# Side-chain swaps in a minibinder for HypA

The target is the hydrogenase maturation factor HypA from Candidatus Methanosuratincola.

Target sequence: MHEFSLATSLIDYVSEVAKKNGIAKVRELHLEVGDMTHIDPRQLRFCIKIAGQNTVAQGSRVYIKRRSPVLKCLGCGASSKLKRGKSISDYSMTCPACGSEDVELEGGRELLLKRIKGVKKEDPGEKFTS

Starting binder sequence: GPPGGPPPGSPDDILEIYRLMEFLFEALKFIQRVKDPEVKRRLMELGEEYFQLINKLSELLREGSPEAMREAERVRRELERYKEELERIMAENQ

The predicted pose of the binder on its target:
């Protein structure tokens, strides 16, 4: 299950970042996930819960923002989201503002950990070590 | 809070789906410029099959059972055959 593999990698990364930054407990994880990855946010959130057991991320809240690809018009400079369709006939590679076919597709492939919120281990009076 | 960033070690399966979708969208850009209605119809048929195979591959990878993974290998081979045919027709109609 590819959501579980991603969750495992994410938790390993979160644990490493927490160690480097002296974070004792991770309370929130903020992710961005591109539509072109075909990742199911509900499945990913569940897999993160499982993978996070017995780690600094145990019990953390997971917030996932979906990112659509953007159709960028080179003719008029407009940008528009490319909505997910059921068939290729649902997609138009033309600018909805001016009708130009001179367009580029950008984004929608994001796999980003945008933010970790947590509680630090120790505060005043102790030097940080890497 | 700590810095954000992409998770290291993103699974190859996710990158695979992304690359397949990229190819499909590039093909769609070509198809909508095609003037010959027979060529356009053939490319649309191949593109639709390609799209549905991507969706099937994604579902099989999510399921992840040994049977699903064997079927995923069959779907990968079909995707390659469709990609080759799309590329051939597009090259002939540049």
């Amino acid at each position: 299950m590819h959501e579980f593999s991603l969750a495992t990698s994410l938790i390993d990364y979160v644990s490493e970042v927490a160690k480097k930054n002296g974070i004792a407990k991770v309370r929130e994880l903020h992710l961005e996930v591109g539509d072109m990855t075909h990742i199911d946010p509900r499945q990913l959130r569940f897999c993160i819960k499982i993978a996070g057991q017995n780690t600094v991320a145990q019990g953390s809240r997971v917030y996932i923002k979906r990112r659509s690809p953007v159709l960028k018009c080179l003719g008029c400079g407009a940008s528009s989201k490319l909505k997910r369709g059921k068939s290729i006939s649902d997609y138009s590679m033309t600018c909805p503002a001016c009708g130009s076919e001179d367009v580029e597709l950008e984004g929608g492939r994001e796999l980003l950990l945008k933010r970790i919120k947590g509680v630090k281990k120790e505060d005043p009076g102790e030097k940080f070590t890497s | 809070g700590p810095p954000g960033g992409p998770p290291p070690g993103s699974p190859d399966d996710i990158l695979e789906i992304y690359r397949l979708m990229e190819f499909l969208f590039e093909a769609l850009k070509f198809i909508q410029r095609v003037k010959d209605p027979e060529v356009k119809r053939r490319l649309m048929e191949l593109g639709e099959e390609y799209f549905q195979l991507i969706n099937k591959l994604s579902e099989l990878l999510r399921e992840g059972s040994p049977e699903a993974m064997r079927e995923a290998e069959r779907v990968r081979r079909e995707l390659e055959r469709y990609k080759e045919e799309l590329e051939r027709i597009m090259a002939e109609n540049q």

All structures and binding outcomes here are computed predictions, not laboratory measurements.

## Around the target's Met93 and Ser87

What do the swaps K29L and R33Y do to the starting binder, our first template? On its first helix, Lys29 rests on the target's Met93 and hydrogen-bonds to the Val103 backbone, while Arg33 touches the target's Glu101 and bonds to its backbone. The mutant is a far poorer predicted binder. It docks differently, with Leu29 on the target's Phe4 and Tyr33 on its His2. Losing both charged hydrogen-bond donors may unsettle the original placement. The template changes only when a mutant improves on it, so it stays.

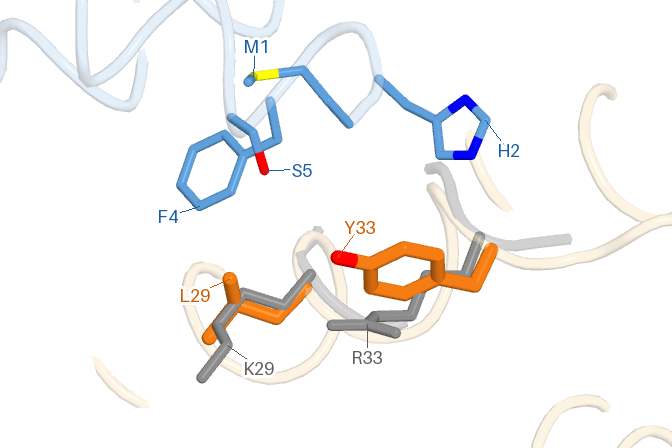
R33Y and K29L near the target's His2 and Phe4, with the old binder laid onto the new pose, old side chains gray, new ones orange and target residues blue. Dashes in these pictures mark polar contacts in a single prediction; the text follows the consensus of the predictions, so the two can differ.

How does Q32V fare together with E48W? The binder's Gln32 lies against the target's Met93 and bonds to its backbone. Glu48, on the second helix, touches the target's Ser87 and Ile88, hydrogen-bonding to the serine and to the isoleucine's backbone. By the model, this mutant is much less likely to bind, and it has no reliable placement. Neither valine nor tryptophan can reproduce the old polar bonds, which may be why.

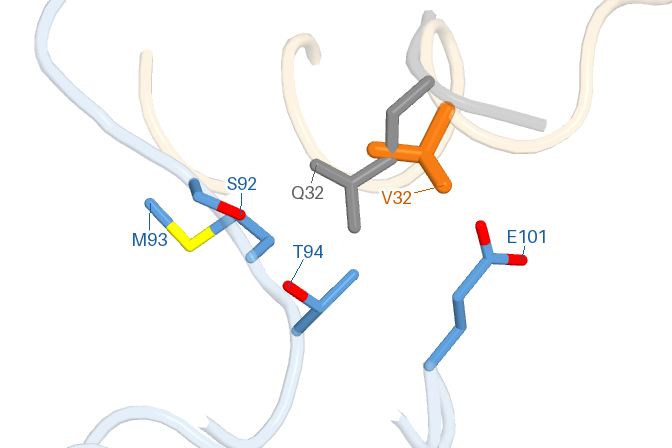
Q32V, laid onto the earlier pose, near the target's Met93 and Thr94.

What if the charges are kept, with E48D and R62K? The binder's Glu48 holds the target's Ser87 and Ile88, and Arg62 forms a salt bridge with the target's Glu3 and bonds to the His38 backbone. The result is a much poorer predicted binder with an uncertain position. Charge alone seems insufficient: aspartate has less reach than glutamate, and lysine lacks arginine's broad, multi-donor tip.

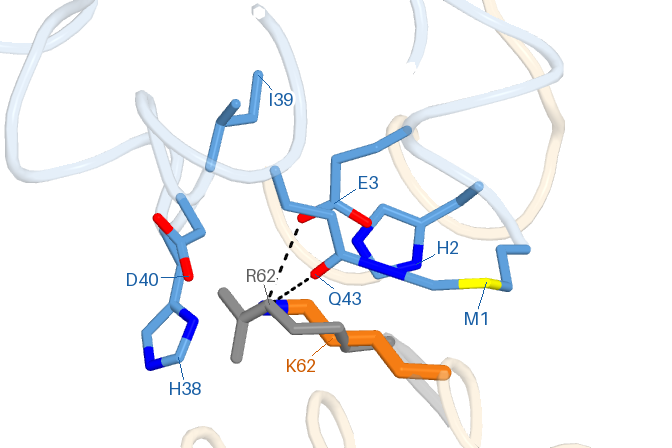
R62K near the target's Glu3 and His38.

What about P3I with E48R? Pro3, in the binder's N-terminal loop, has no steady partner, whereas Glu48 bonds to the target's Ser87 and Ile88. Binding becomes far less likely, by the model, and no clear pose emerges. The charge reversal is the likelier cause, since an arginine side chain cannot accept a hydrogen bond from a backbone NH.

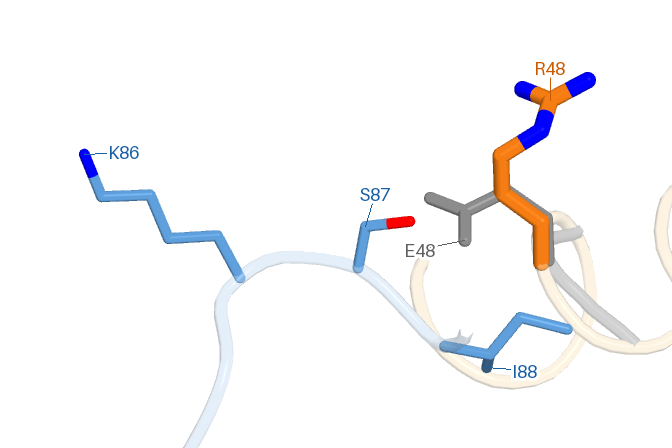
E48R, laid onto the earlier pose, beside the target's Lys86, Ser87 and Ile88.

## The target's Met36 to His38 stretch and its neighbors

What happens with Y18L and E22A on the first helix? The binder's Tyr18 lies against the target's Met36 and Arg109 and hydrogen-bonds to that arginine, with which the binder's Glu22 forms a salt bridge. This mutant is a better predicted binder and becomes the template. Leu18 touches the target's Met36, Thr37 and Arg109, while Ala22 only grazes Met36 and Arg109. The binder's Ser58 also gains a hydrogen bond to the target's His38. Smaller, nonpolar side chains may seat the helix more snugly, though neither swap can be credited alone.

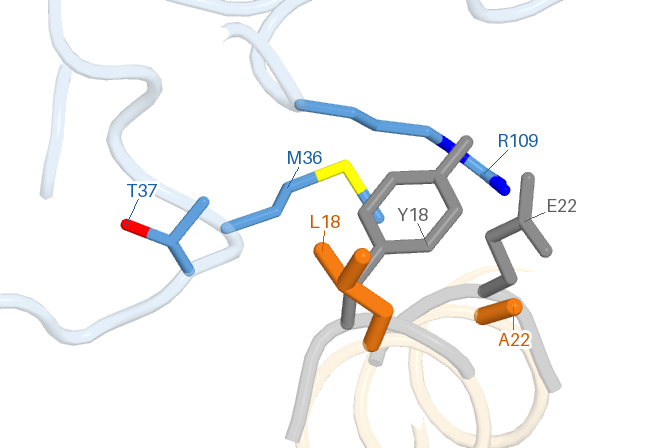
Y18L and E22A beside the target's Met36, Thr37 and Arg109.

And if L18Y brings the tyrosine back, alongside M21W? The template's Leu18 covers the target's Met36, Thr37 and Arg109, and its Met21 touches the target's Met36 and His38. By the model, the mutant is less likely to bind, so the template stands. Tyr18 regains its bond to the target's Arg109 but leaves Met36 and Thr37, and Trp21 keeps only Met36. Other contacts go too, including the bond from the binder's Ser58 to the target's His38. The two rings may be too bulky together.

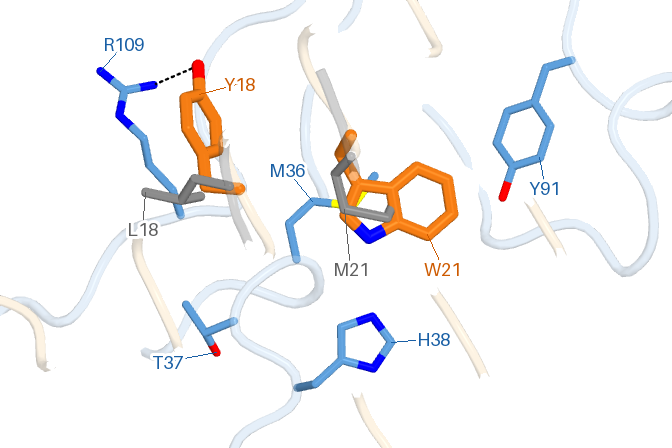
L18Y and M21W near the target's Met36, His38 and Arg109.

How do P7H and E48S compare with the template? The binder's Pro7 makes no lasting contact, and Glu48 still bonds to the target's Ser87 and Ile88. The pair gives a far poorer predicted binder that the model cannot place with confidence. Serine can hydrogen-bond, but it is uncharged and probably too short to reach that target loop.

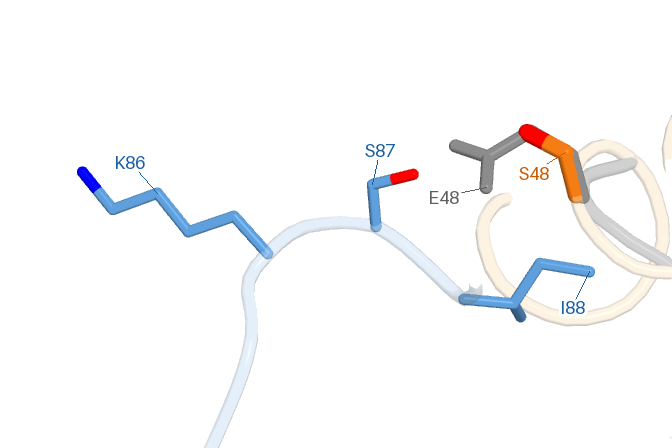
E48S, laid onto the earlier pose, near the target's Ser87 and Ile88.

What follows from M21Y with G47A? The binder's Met21 sits against the target's Met36 and His38, and Gly47 just brushes the target's Ile88. The model finds this mutant much less likely to bind and gives it no dependable pose. As with tryptophan, a rigid ring at position 21 may fit less well than flexible methionine, although the added methyl at 47 could also cause crowding.

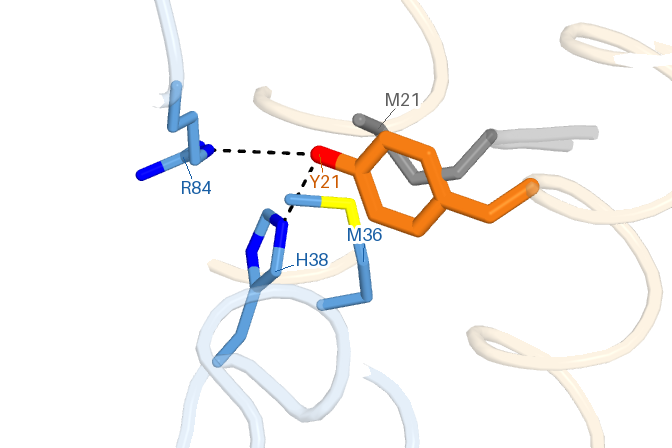
M21Y near the target's Met36, His38 and Arg84.

What is the effect of P2H and E48Q? The binder's Pro2 has no regular partner, while Glu48 engages the target's Ser87 and Ile88 backbone. Here the predicted binder is far poorer, with its placement unresolved. Glutamine nearly matches glutamate in shape, so the negative charge may matter, though the accompanying loop swap leaves that unproven.

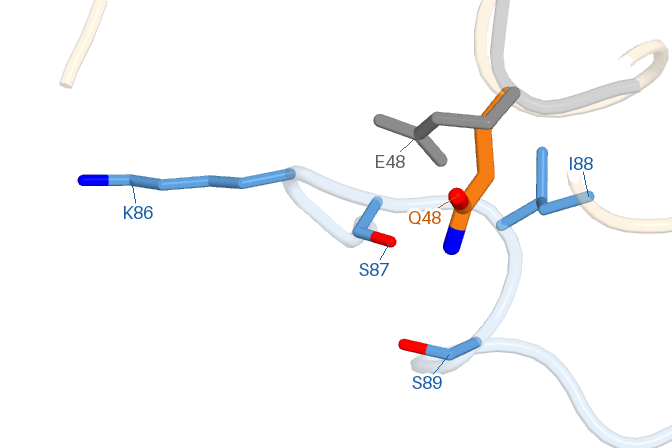
E48Q, laid onto the earlier pose, near the target's Lys86 to Ser89.

What comes of D13P and I54V? The binder's Asp13 only skims the target's His2, and Ile54 does the same to His38. The mutant is far less likely to bind, by the model, and settles into no trustworthy pose. Such light contacts do not explain the drop. Proline might distort the start of the first helix, or valine might loosen the binder's own packing.

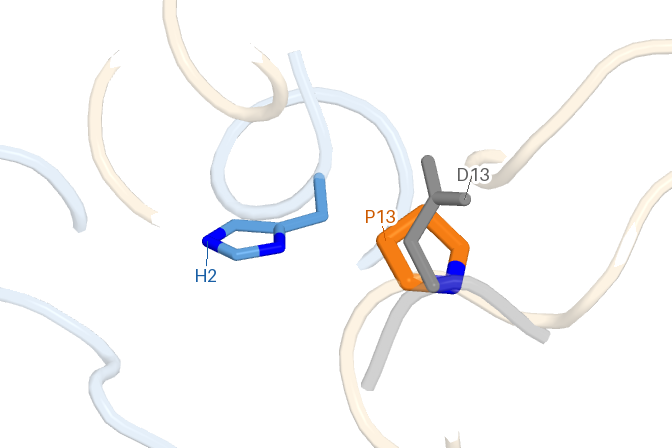
D13P, laid onto the earlier pose, near the target's His2.

## The surface around the target's Met93 and Tyr91

How does the binder respond to K29I and Q32N? Its Lys29 touches the target's Met93 and bonds to the Val103 backbone, and in this template its Gln32 simply rests on Met93. By the model, the mutant is more likely to bind, and both swaps carry forward. Ile29 keeps the Met93 contact without the backbone bond. Asn32 touches the target's Met93 and hydrogen-bonds to its backbone and to Thr94. Plausibly, isoleucine suits the greasy methionine while the shorter amide lines up with its polar partners.

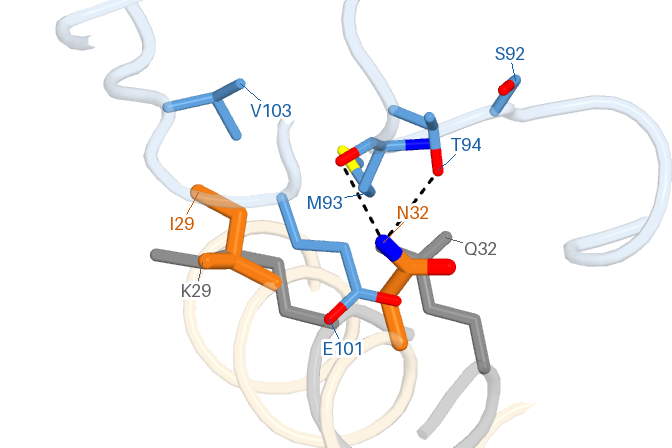
Q32N and K29I near the target's Met93, Thr94 and Val103.

What do P2Y and F25N bring? The binder's Pro2 has no settled contact, while Phe25 nestles among the target's Met36, Leu82, Tyr91, Met93 and Leu105. They yield a much poorer predicted binder without a reliable pose. The likely reason is that a small polar amide neither fills this hydrophobic pocket nor finds good partners there.

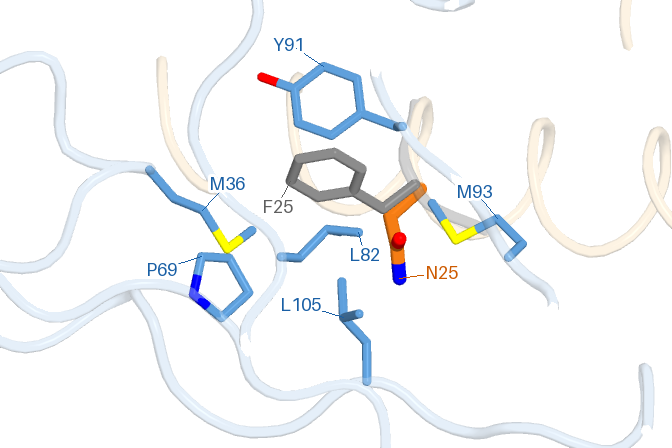
F25N, laid onto the earlier pose, among the target's Met36, Leu82, Tyr91, Met93 and Leu105.

Where do N32Q and F51H lead? The binder's Asn32 bonds to the target's Thr94 and Met93 backbone, and Phe51 lies along the target's Gly85 to Ile88 and against Tyr91. Binding is much less likely, by the model, and the pose shifts. Gln32 keeps the target's Met93 but loses Thr94, and His51 loses Gly85 and Ile88. The binder's Ile14 leaves the target's Leu6, Thr37 and Ile39, while its Asp12 meets the target's Pro41, Arg42 and Arg45. A smaller, more polar ring may anchor the second helix less firmly.

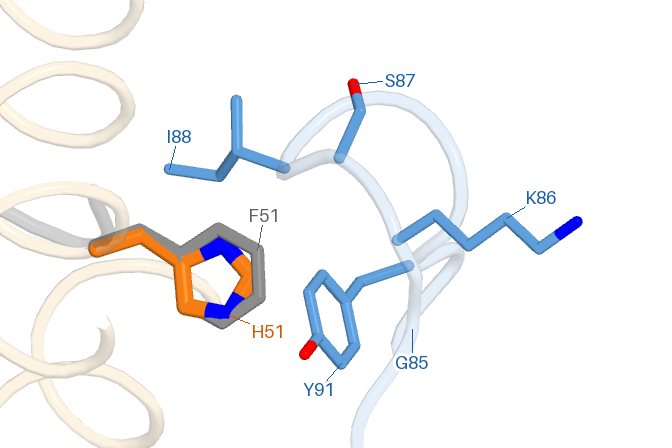
F51H near the target's Gly85 to Ile88 and Tyr91, with the old binder laid onto the new pose.

What about L28F paired with R62I? The binder's Leu28 fits against the target's Ile88, Tyr91 and Met93, and Arg62 ties into the target's Glu3 and His38 backbone. This is a far poorer predicted binder, and its position is unclear. Isoleucine can form neither of the arginine's polar links, and phenylalanine may overfill the leucine's space.

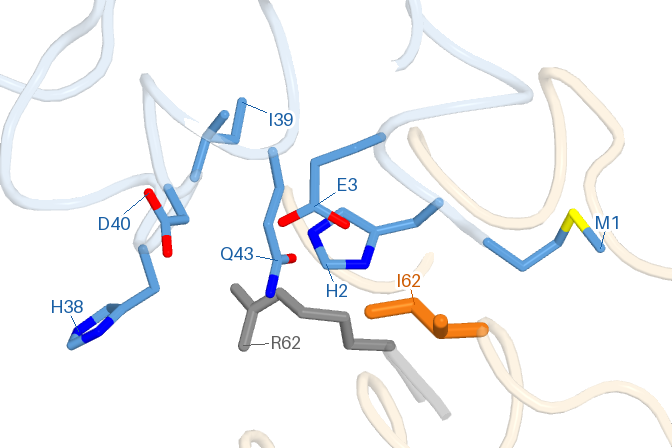
R62I near the target's Glu3 and His38.

How do I29L and R33Q turn out? The binder's Ile29 leans on the target's Met93, and Arg33 on the target's Glu101. The model rates the mutant much less likely to bind. Leu29 still touches the target's Met93 and Gln33 bonds to the Glu101 backbone, but the binder's Asn32 loses the target's Thr94. These modest changes hardly explain so large a fall. Removing a positive charge near the target's acidic Glu101 and Asp102 may contribute, but both mutants lacking Arg33 also carry Leu29.

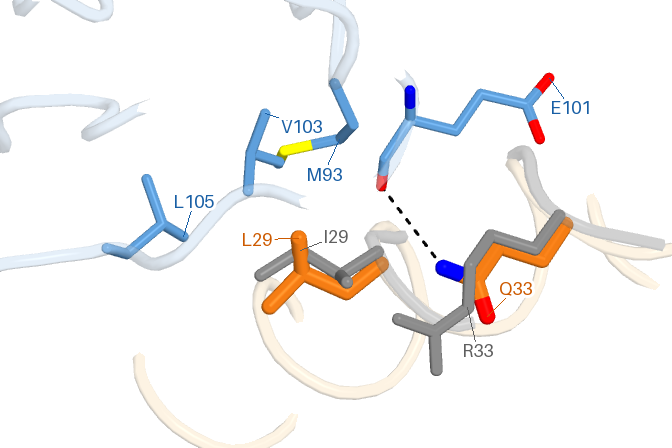
I29L and R33Q near the target's Met93, Glu101 and Val103.

## Around the target's Ile88, Arg109 and Leu113

What changes with P3D and L24G? In this template the binder's Pro3 touches the target's Leu113, and Leu24 touches the target's Ile88. A much poorer predicted binder results. Asp3 only grazes the target's Leu113 and Lys114, Gly24 has no steady partner, and the binder's Phe51 loses the target's Gly85, Lys86 and Ser87. Glycine probably leaves a gap and weakens the helix, which could disturb the neighboring contacts.

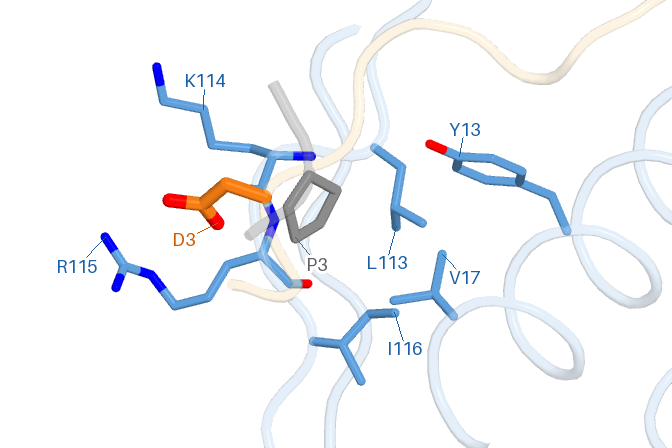
P3D near the target's Leu113 and Lys114.

What does E48D do when paired with A22S? The binder's Ala22 lightly brushes the target's Met36 and Arg109, and Glu48 bonds to the target's Ser87 and Ile88 backbone. The mutant is less likely to bind, by the model, and is set aside. Ser22 bonds to the target's Arg109, and Asp48 keeps both hydrogen bonds but lies less closely against Ser87. Shorter reach or serine's weaker helix preference may be the cost. Because aspartate can hold a pose here, R62K may have contributed to the earlier loss of pose, though the templates differ.

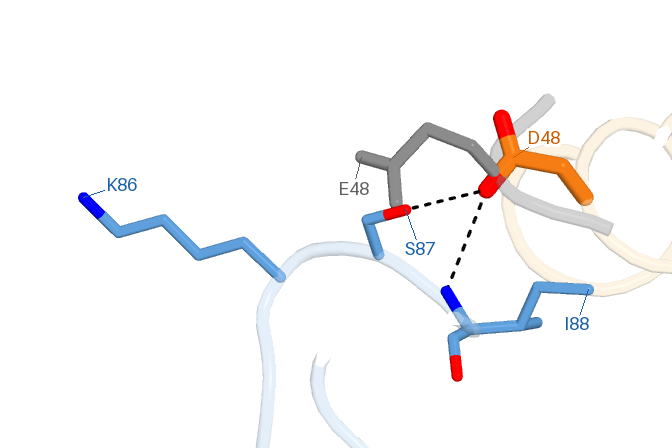
E48D beside the target's Lys86, Ser87 and Ile88.

What is the result of I17F and L18V? The binder's Ile17 touches the target's His38, and Leu18 touches the target's Met36, Thr37 and Arg109. This mutant is a better predicted binder and replaces the template. Phe17 reaches the target's His2 as well as His38. Val18 stays against Thr37 and Arg109 and gains a backbone-to-backbone hydrogen bond with Met36. In the binder's loop, Pro2 and Pro7 now meet the target's Ile23 and Leu112, and Gly5 bonds backbone to backbone with the target's Leu113. The ring may suit the histidines while valine lets the helix sit closer, but their effects are not separated.

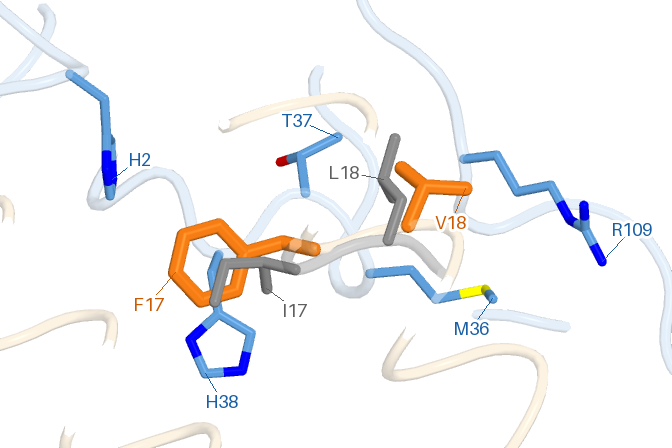
L18V and I17F near the target's His2, Met36, Thr37, His38 and Arg109.

## The whole interface

The best design carries I17F, Y18V, E22A, K29I and Q32N. It is a far better predicted binder than the start, and the model is confident of its interface.

Final binder sequence: GPPGGPPPGSPDDILEFVRLMAFLFEALIFINRVKDPEVKRRLMELGEEYFQLINKLSELLREGSPEAMREAERVRRELERYKEELERIMAENQ

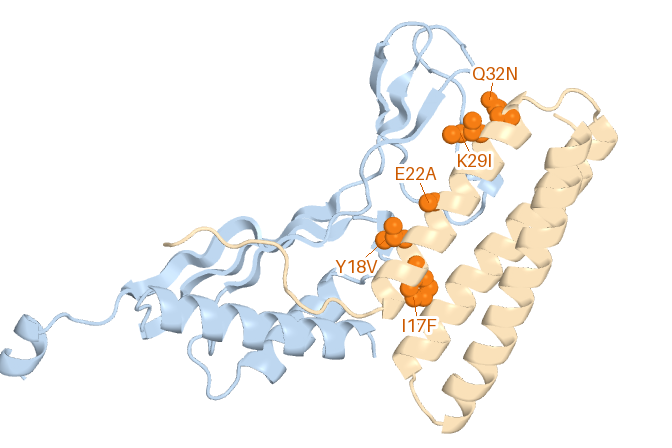
The final complex, with the target pale blue, the binder pale orange and the side chains that differ from the start as orange spheres.

Since every mutant carries two swaps, the preferences at single positions are inferences. The predictions favor a hydrophobic center, with the binder's Phe25 in the target's Met36, Leu82, Tyr91, Met93 and Leu105 pocket, and the binder's Leu24, Leu28 and Phe51 around the target's Ile88. Along the target's Met36 to His38, they favor an aromatic ring at binder position 17, a compact aliphatic side chain at 18, flexible methionine at 21 and alanine at 22. Bonding to the target's Arg109 appears dispensable. At the target's Met93 and Thr94, the binder's Ile29 and Asn32 are the preferred pair.

Around that center, the predictions favor keeping the binder's Glu48 for the target's Ser87 and Ile88 backbone, Arg62 for the target's Glu3 and His38 backbone, and Arg33 for the target's Glu101 and Asp102. They weigh against replacing these charged residues, even with close relatives, and against rings at binder positions 18, 21 or 28, polar side chains at 25 or 51, and glycine or proline swaps in the first helix.